Biochemist: How does this starting nanobody sit on its target, the RNA chaperone Hfq from Bacillales?

Nanobody: EVQLVESGGGLVQPGGSLRLSCAASGRTSGIIAMGWFRQAPGQEREFVALITSRDGRLDYSDSAKGRFTISRDNAKNTVYLQMNSLKPEDTGVYFCAAIVRTDDVYAYWGQGTQVTVSS

Hfq: MTVNQDEQLHMLWKEKRECTVITVNGVPLKGKIEAFDKFVVLVRARSGKQSMLYKHALSTIIPD

Computed backbone of the complex, before any changes:
């Protein structure tokens, strides 16, 4: 059984868990899932920097 | 501080198979994922497959699903990509990547290995 991306995002968001998000071109970003909707994910780094990423540009999300 | 050495690339006919290997050395304890990305001439590098270090979760691109299998040998810090049913559009340079987490997160890359699928 494969956990889909939305279930993973919801779990990480709810638990306020730090994670690493890796883009389809291989750029890693460390932070917490602050919000997400049907198309985008907002990731906030510990520095306070917010990144908005399209879901189709993500390859892997790794809970820390 | 992580060195990655790829091998296994080559020339193969459509429908054929290749097995790529990537050995990691150096400060490997911080690696949280390893995997493969590829780049064809004139195109951006694209995700192929990734395996997470902690729980062994596998992620594949849509183009890889059902044809490619990523695996690892934890004793050797080595990941493999078994590529079956190869097509000309799979042609490109395949790069091994290691994602390392310390206080921040960083990607290390190998030099790449050429895969050519042609009649």
């Amino acid at each position: 059984m494969t956990v889909n991306q939305d279930e993973q995002l919801h779990m990480l968001w709810k638990e306020k868990r730090e994670c690493t998000v890796i883009t389809v071109n291989g750029v890693p970003l460390k932070g917490k899932i602050e919000a997400f909707d049907k198309f985008v994910v907002l990731v906030r780094a510990r520095s306070g920097k917010q990144s908005m990423l399209y879901k189709h540009a993500l390859s892997t999300i790794i809970p820390d | 501080e992580v060195q990655l050495v790829e091998s296994g690339g080559g020339l193969v006919q459509p429908g054929g198979s290749l097995r790529l290997s990537c050995a990691a050395s150096g400060r490997t304890s911080g690696i949280i994922a390893m995997g493969w990305f590829r780049q064809a001439p004139g195109q951006e590098r694209e995700f192929v497959a990734l395996i997470t270090s902690r729980d062994g979760r596998l992620d594949y691109s849509d183009s890889a699903k059902g044809r490619f299998t990523i695996s690892r040998d934890n004793a050797k810090n080595t990941v493999y990509l078994q590529m079956n049913s190869l097509k000309p559009e799979d042609t490109g340079v395949y790069f091994c990547a290691a994602i390392v987490r310390t206080d921040d997160v960083y990607a290390y890359w190998g030099q790449g290995t050429q895969v050519t699928v042609s009649s």

Structural biologist: It lies across Hfq's strands. Every structure here is computed, and every verdict on binding rests on a prediction about the interface, not a measurement. Numbering runs sequentially along each chain, without an antibody scheme.

The binder's framework residues Phe37, Arg45, Phe47 and Trp109 gather around Hfq's Val24 to Gly26. CDR1 touches Hfq's Thr20 and Ile62, CDR2 follows its strand from Thr60 to Ile62, and CDR3 covers its Ile22 and Pro28 to Lys30. This design is our first incumbent, the best so far, on which each step builds.

Biochemist: What about serine in place of Thr102 and threonine in place of Val105, both in CDR3?

Structural biologist: Thr102 grazes Hfq's Lys30, while Val105 rests on its Pro28, Leu29 and Lys30. The pair is expected to reduce affinity. Ser102 makes a backbone hydrogen bond to Lys30, and Thr105 meets Hfq's Thr20 and Pro28. A hydroxyl may suit that patch poorly, but neither substitution is isolated.

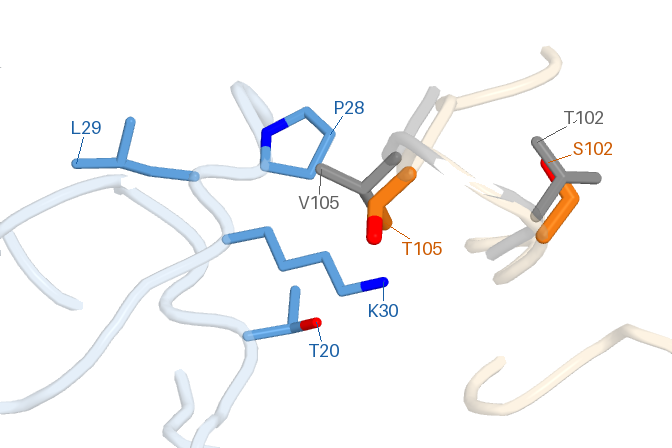
Serine in place of Thr102 and threonine in place of Val105 near Hfq's Pro28 and Lys30, with old side chains gray, new ones orange and target residues blue. Throughout, dashed lines are the polar contacts of just the one model drawn; some don't hold up in repeat predictions, and the text doesn't count them.

Biochemist: And leucine in place of Thr52, in CDR2?

Structural biologist: Thr52 lies against Hfq's Ile62. The substitution is predicted to be tolerated, without gain, so the incumbent stays. Leucine keeps that contact, suggesting the hydroxyl is dispensable.

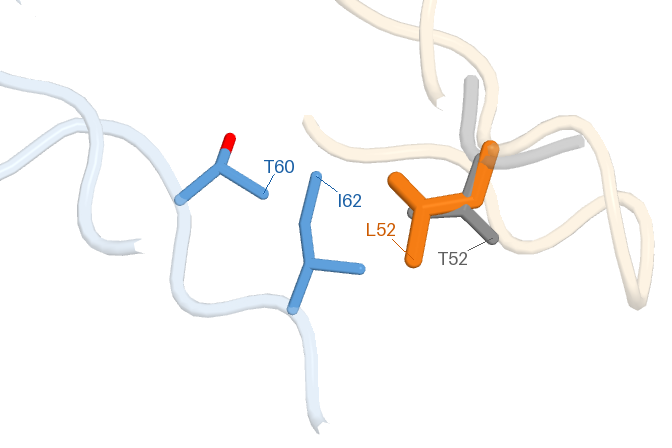
Leucine in place of Thr52, beside Hfq's Thr60 and Ile62.

Biochemist: How about tyrosine in place of Leu50 with tryptophan in place of Ile99?

Structural biologist: Both old residues touch Hfq's Ile22, and Leu50 also reaches its Thr60. This step is predicted to be severely damaging. No reliable binding pose emerges. Two large rings might crowd the strands, though either could be responsible.

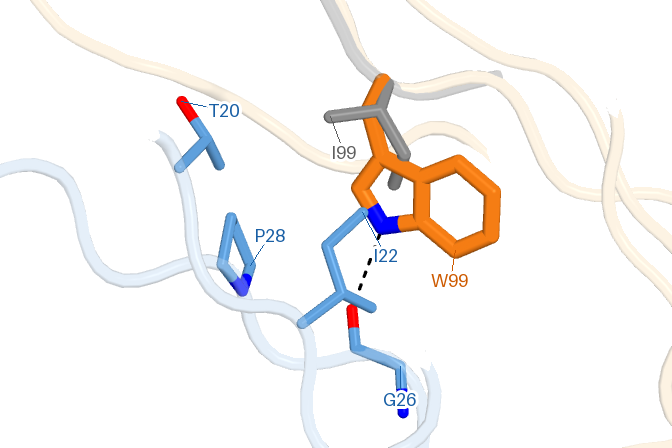
Tryptophan in place of Ile99, with Hfq's Ile22, Gly26 and Pro28.

Biochemist: What of proline in place of Arg57 and alanine in place of Val105?

Structural biologist: Arg57, in CDR2, hydrogen-bonds to the backbone of Hfq's Ile61, and Val105 covers its Pro28 to Lys30. Together they are expected to reduce affinity when replaced this way. Proline makes no lasting contact and alanine retains only Pro28, so either loss could matter.

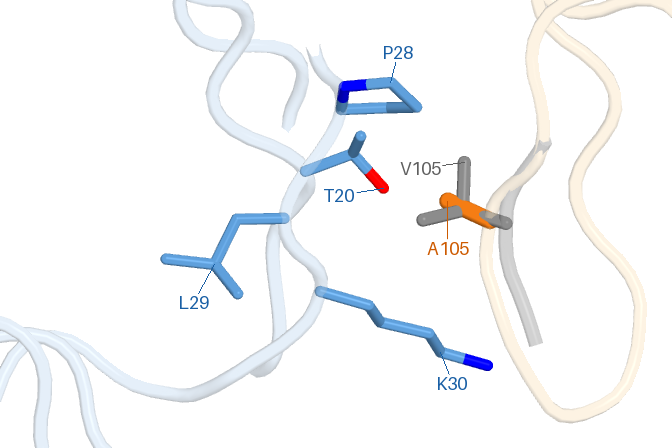
Alanine in place of Val105, near Hfq's Pro28, Leu29 and Lys30.

Biochemist: And isoleucine in place of Val105, alone?

Structural biologist: Valine sits on that same stretch, and enlarging it is predicted to be damaging. Isoleucine touches Hfq's Thr20 and Pro28 but leaves Leu29 and Lys30. Perhaps the extra carbon shifts how the loop sits.

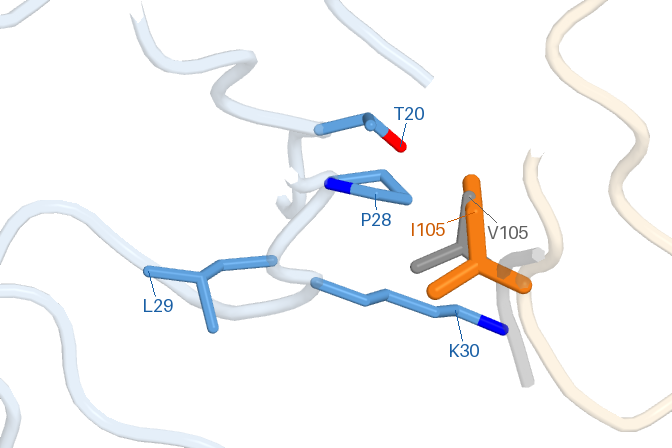
Isoleucine in place of Val105, with Hfq's Thr20 and Pro28 to Lys30.

Biochemist: What happens with serine in place of Asp59 and lysine in place of Arg101?

Structural biologist: Asp59, in CDR2, touches and hydrogen-bonds to Hfq's Thr60. Arg101, in CDR3, lies against its Lys30 and Asp64, forming a salt bridge with the latter. The step is expected to enhance affinity, and both substitutions enter the incumbent. Ser59 only brushes Hfq's own Ser59 and Thr60, while Lys101 keeps the bridge and the Lys30 contact. These contacts don't explain the gain.

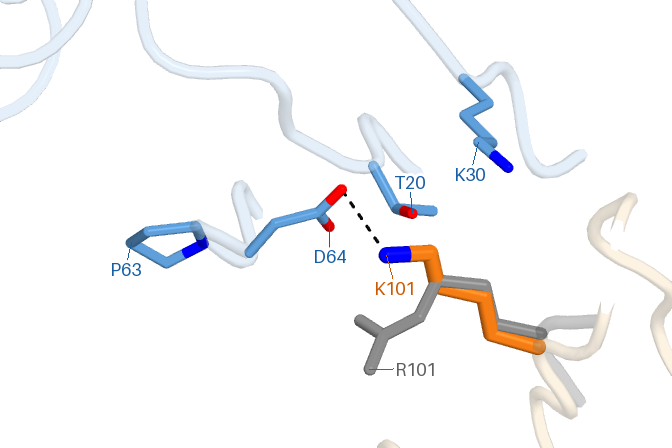
Lysine in place of Arg101, near Hfq's Lys30 and Asp64.

Biochemist: Then lysine in place of Arg54, in CDR2?

Structural biologist: Arg54 hydrogen-bonds to the backbone of Hfq's Asp64 but sits near its similarly charged Arg17. Predicted affinity is about unchanged, and the incumbent keeps arginine. Lysine finds no steady partner, and the binder's Leu50 leaves Hfq's Thr60. Reduced repulsion may offset the lost contacts.

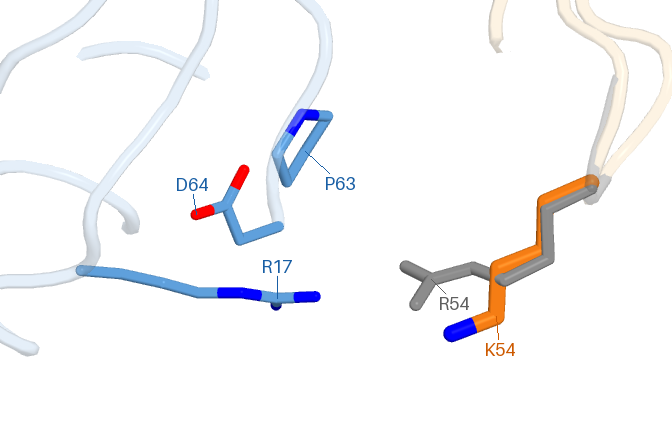
Lysine in place of Arg54, with Hfq's Arg17 and Asp64.

Biochemist: What about methionine in place of both Thr52 and Lys101?

Structural biologist: Thr52 meets Hfq's Ile62, while Lys101 touches its Lys30 and pairs with Asp64. The combination is predicted to be damaging. Met52 contacts Hfq's Thr60 and Ile62, and Met101 touches Lys30 and Asp64 without a salt bridge. Losing the charge pair is a plausible cause, though Met52 may contribute.

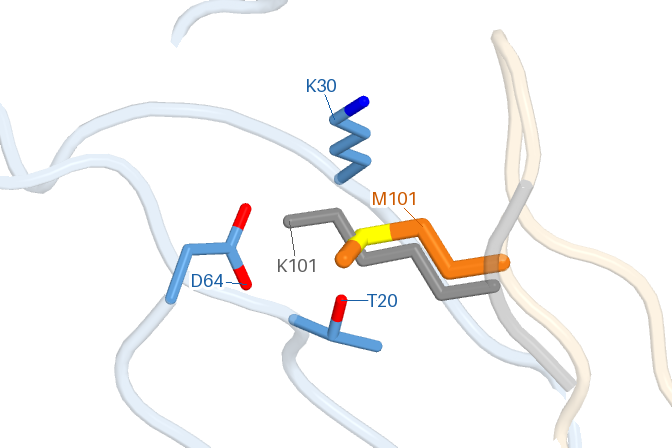
Methionine in place of Lys101, near Hfq's Lys30 and Asp64.

Biochemist: And valine in place of Ile32, in CDR1?

Structural biologist: Ile32 spans Hfq's Thr20 and Ile62. Shortening it is expected to reduce affinity. Valine scarcely reaches Ile62, and the binder also loses Arg54's bond to Hfq's Asp64 and Val105's contact with Thr20. Isoleucine's length seems necessary to bridge the strands.

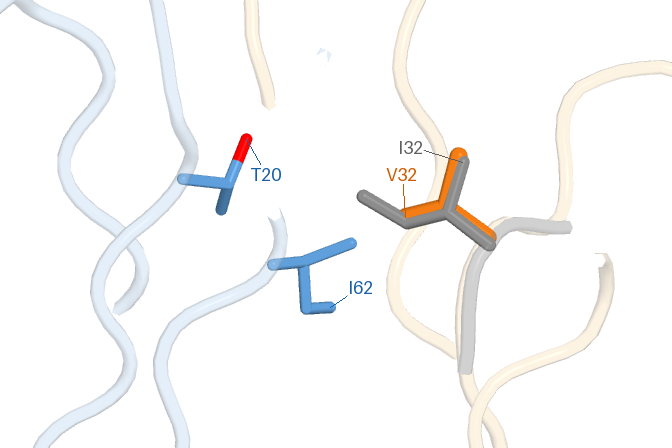
Valine in place of Ile32, beside Hfq's Thr20 and Ile62.

Biochemist: How do lysine in place of Thr52 and phenylalanine in place of Arg57 fare?

Structural biologist: The old residues engage Hfq's Ile62 and the backbone of Ile61, respectively. This pair is expected to reduce affinity sharply. The binder's placement becomes uncertain, so I can only suspect the charge beside a hydrophobic residue, or phenylalanine's inability to replace arginine's hydrogen bond.

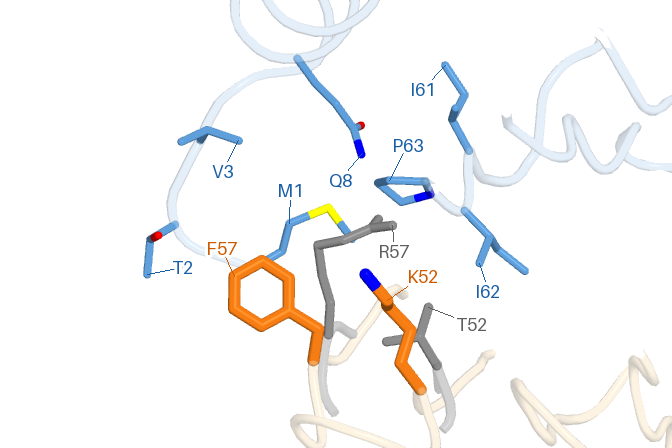
Lysine in place of Thr52 and phenylalanine in place of Arg57, with Hfq's Ile61 and Ile62.

Biochemist: What about glycine in place of Leu50 and threonine in place of Asp103?

Structural biologist: Leu50 leans on Hfq's Thr60, and Asp103 has a backbone hydrogen bond to its Lys30. The step is predicted to be very damaging, with no dependable pose to inspect. Glycine may leave a hollow and loosen CDR2, but the two effects can't be separated.

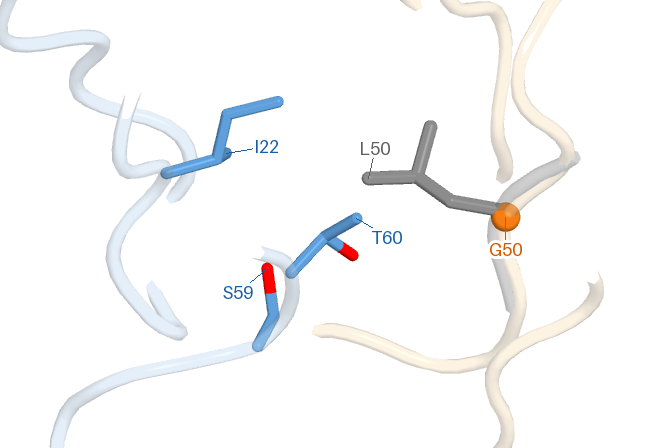
Glycine in place of Leu50, laid onto the earlier design's pose, near Hfq's Ile22 and Thr60.

Biochemist: And aspartate in place of Lys101?

Structural biologist: Lys101 bridges to Hfq's Asp64 while lying against its Lys30. Reversing the charge is predicted to be advantageous, and this becomes the incumbent. Asp101 now forms a salt bridge with Lys30. That pairing apparently outweighs having Asp64's like charge nearby, along with losing the binder's Asp103 bond to Lys30 and Val105 contact with Hfq's Thr20.

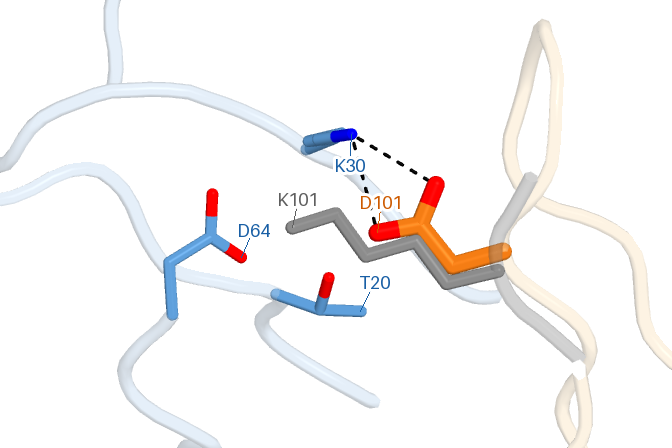
Aspartate in place of Lys101, with Hfq's Lys30 and Asp64.

Biochemist: What does threonine in place of Ile32 do?

Structural biologist: Ile32 still covers Hfq's Thr20 and Ile62. This is expected to reduce affinity greatly. Threonine merely skims Ile62, while the binder's Leu50 and Thr52 lose Hfq's Ile22 and Ile62. Being polar as well as short probably compounds the problem seen with valine.

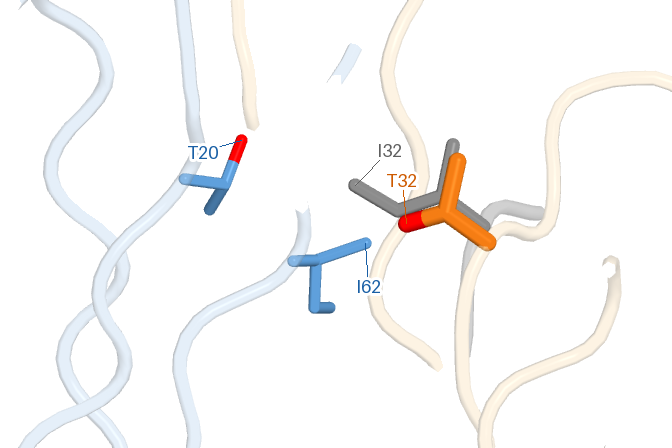
Threonine in place of Ile32, near Hfq's Thr20 and Ile62.

Biochemist: And tyrosine in place of the binder's Ser59?

Structural biologist: That serine lightly touches Hfq's Ser59 and Thr60. Tyrosine is predicted to be damaging. It rests on Thr60 and hydrogen-bonds to Hfq's Gln8 and Ile61 backbone, and the binder's Arg57 and Leu58 reach Hfq's Val3 and Met1. However, Arg57 loses its own bond to Ile61, and Leu50 leaves Hfq's Ile22. The new contacts may displace more useful ones.

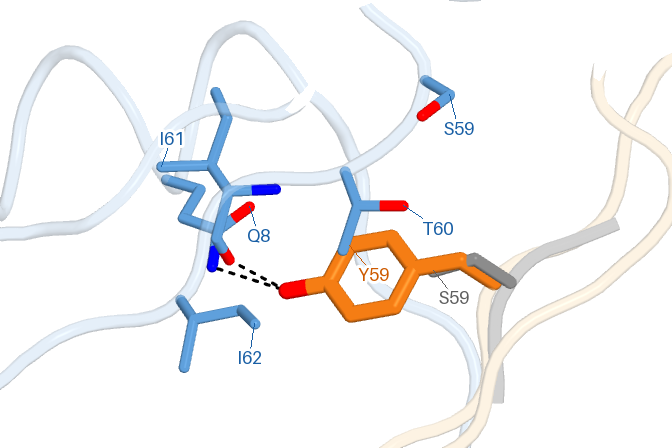
Tyrosine in place of the binder's Ser59, with Hfq's Gln8, Thr60 and Ile61.

Biochemist: How about phenylalanine in place of Val105?

Structural biologist: Valine lies along Hfq's Pro28 to Lys30. The ring is expected to reduce affinity steeply. No convincing arrangement is found, possibly because it cannot fit between loop and strand.

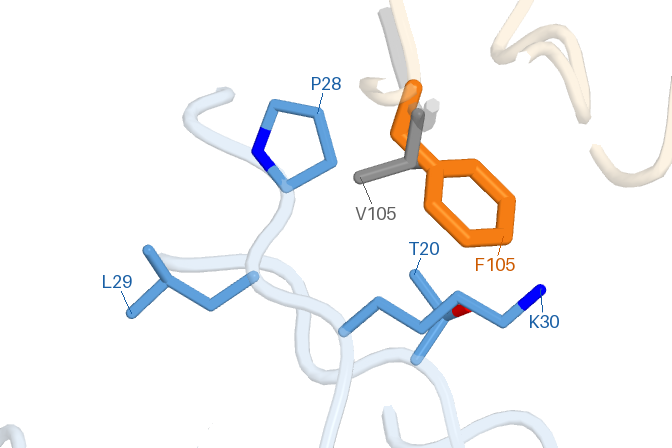
Phenylalanine in place of Val105, near Hfq's Pro28, Leu29 and Lys30.

Biochemist: What about tyrosine in place of Ile99?

Structural biologist: Ile99 touches only Hfq's Ile22. The substitution is predicted to be advantageous and joins the incumbent. Tyrosine keeps Ile22, extends to Hfq's Gly26 and Pro28, and hydrogen-bonds to Gly26's backbone. The binder's Val105 trades Hfq's Leu29 for Thr20. A flat ring with a polar tip seems to suit this mix of nonpolar surface and accessible backbone.

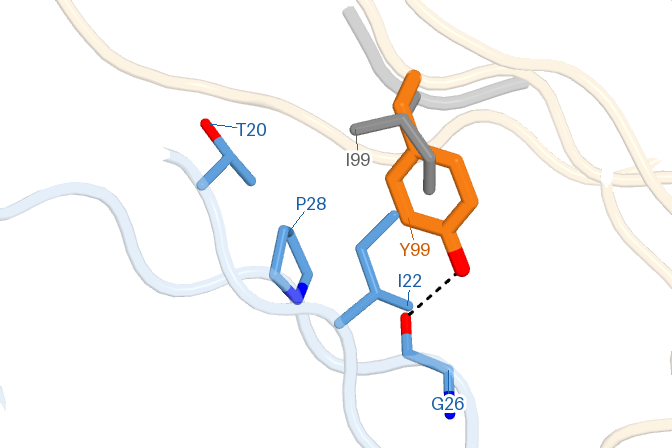
Tyrosine in place of Ile99, beside Hfq's Ile22, Gly26 and Pro28.

Biochemist: And proline in place of Tyr99?

Structural biologist: Tyr99 covers Hfq's Ile22, Gly26 and Pro28, with that backbone bond. Proline is predicted to be highly damaging. No trustworthy pose results. It lacks tyrosine's reach and hydroxyl, and may distort CDR3's base.

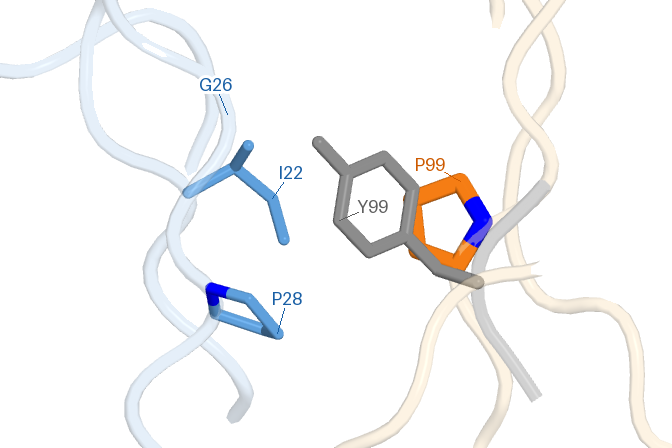
Proline in place of Tyr99, with Hfq's Ile22, Gly26 and Pro28.

Biochemist: How does isoleucine in place of Val105 fare on this incumbent?

Structural biologist: Valine now contacts Hfq's Thr20, Pro28 and Lys30. Isoleucine is again expected to reduce affinity, so valine stays. The larger residue keeps all those partners and adds Hfq's Leu29, so contacts alone don't explain the result.

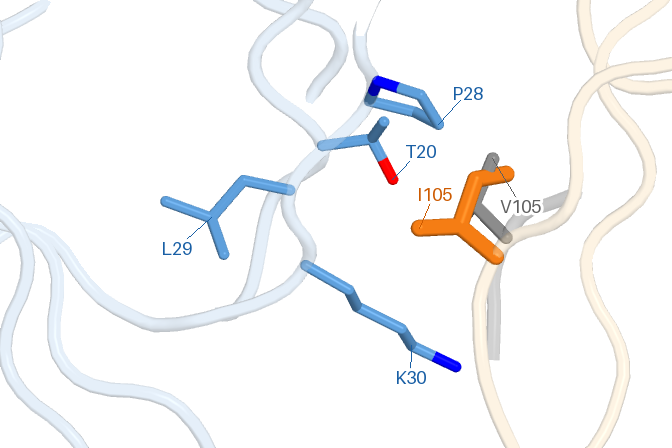
Isoleucine in place of Val105, beside Hfq's Thr20 and Pro28 to Lys30.

Biochemist: Which design comes out best overall?

Structural biologist: This one: EVQLVESGGGLVQPGGSLRLSCAASGRTSGIIAMGWFRQAPGQEREFVALITSRDGRLSYSDSAKGRFTISRDNAKNTVYLQMNSLKPEDTGVYFCAAYVDTDDVYAYWGQGTQVTVSS

It carries serine in place of Asp59, tyrosine in place of Ile99 and aspartate in place of Arg101. Together these are expected to enhance affinity greatly over the start, and the interface is confidently modelled.

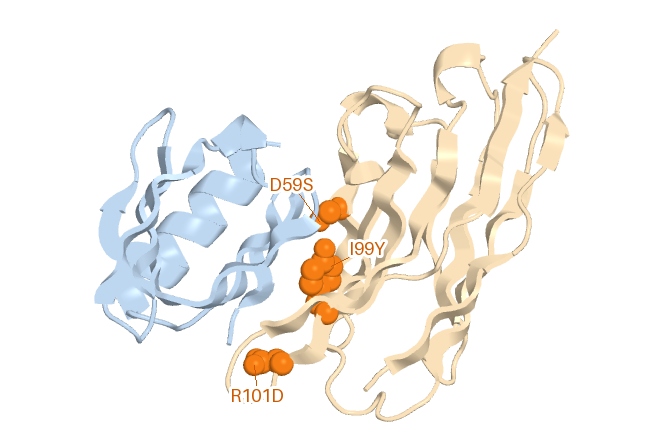
The whole final complex, with Hfq pale blue, the binder pale orange and side chains that differ from the start as orange spheres.

Biochemist: So what does Hfq want from a binder?

Structural biologist: In CDR3, the predictions favor tyrosine at 99, covering Hfq's Ile22 and Pro28 and bonding to Gly26, and aspartate at 101, pairing with its Lys30. They favor compact valine at 105 against Hfq's Pro28, and the longer hydrophobic isoleucine at 32 across its Thr20 and Ile62.

In CDR2, the best design has a small serine at 59, now hydrogen-bonded to Hfq's Thr60, and position 52 accepts threonine or leucine. Leu50 and Arg57 look worth keeping, though they change only in paired steps. The framework contacts around Hfq's Val24 to Gly26 persist, but their importance is untested.

The predictions disfavor extra bulk at 105, shorter or polar residues at 32, proline at 99 and tyrosine at 59, even where a larger side chain adds contacts.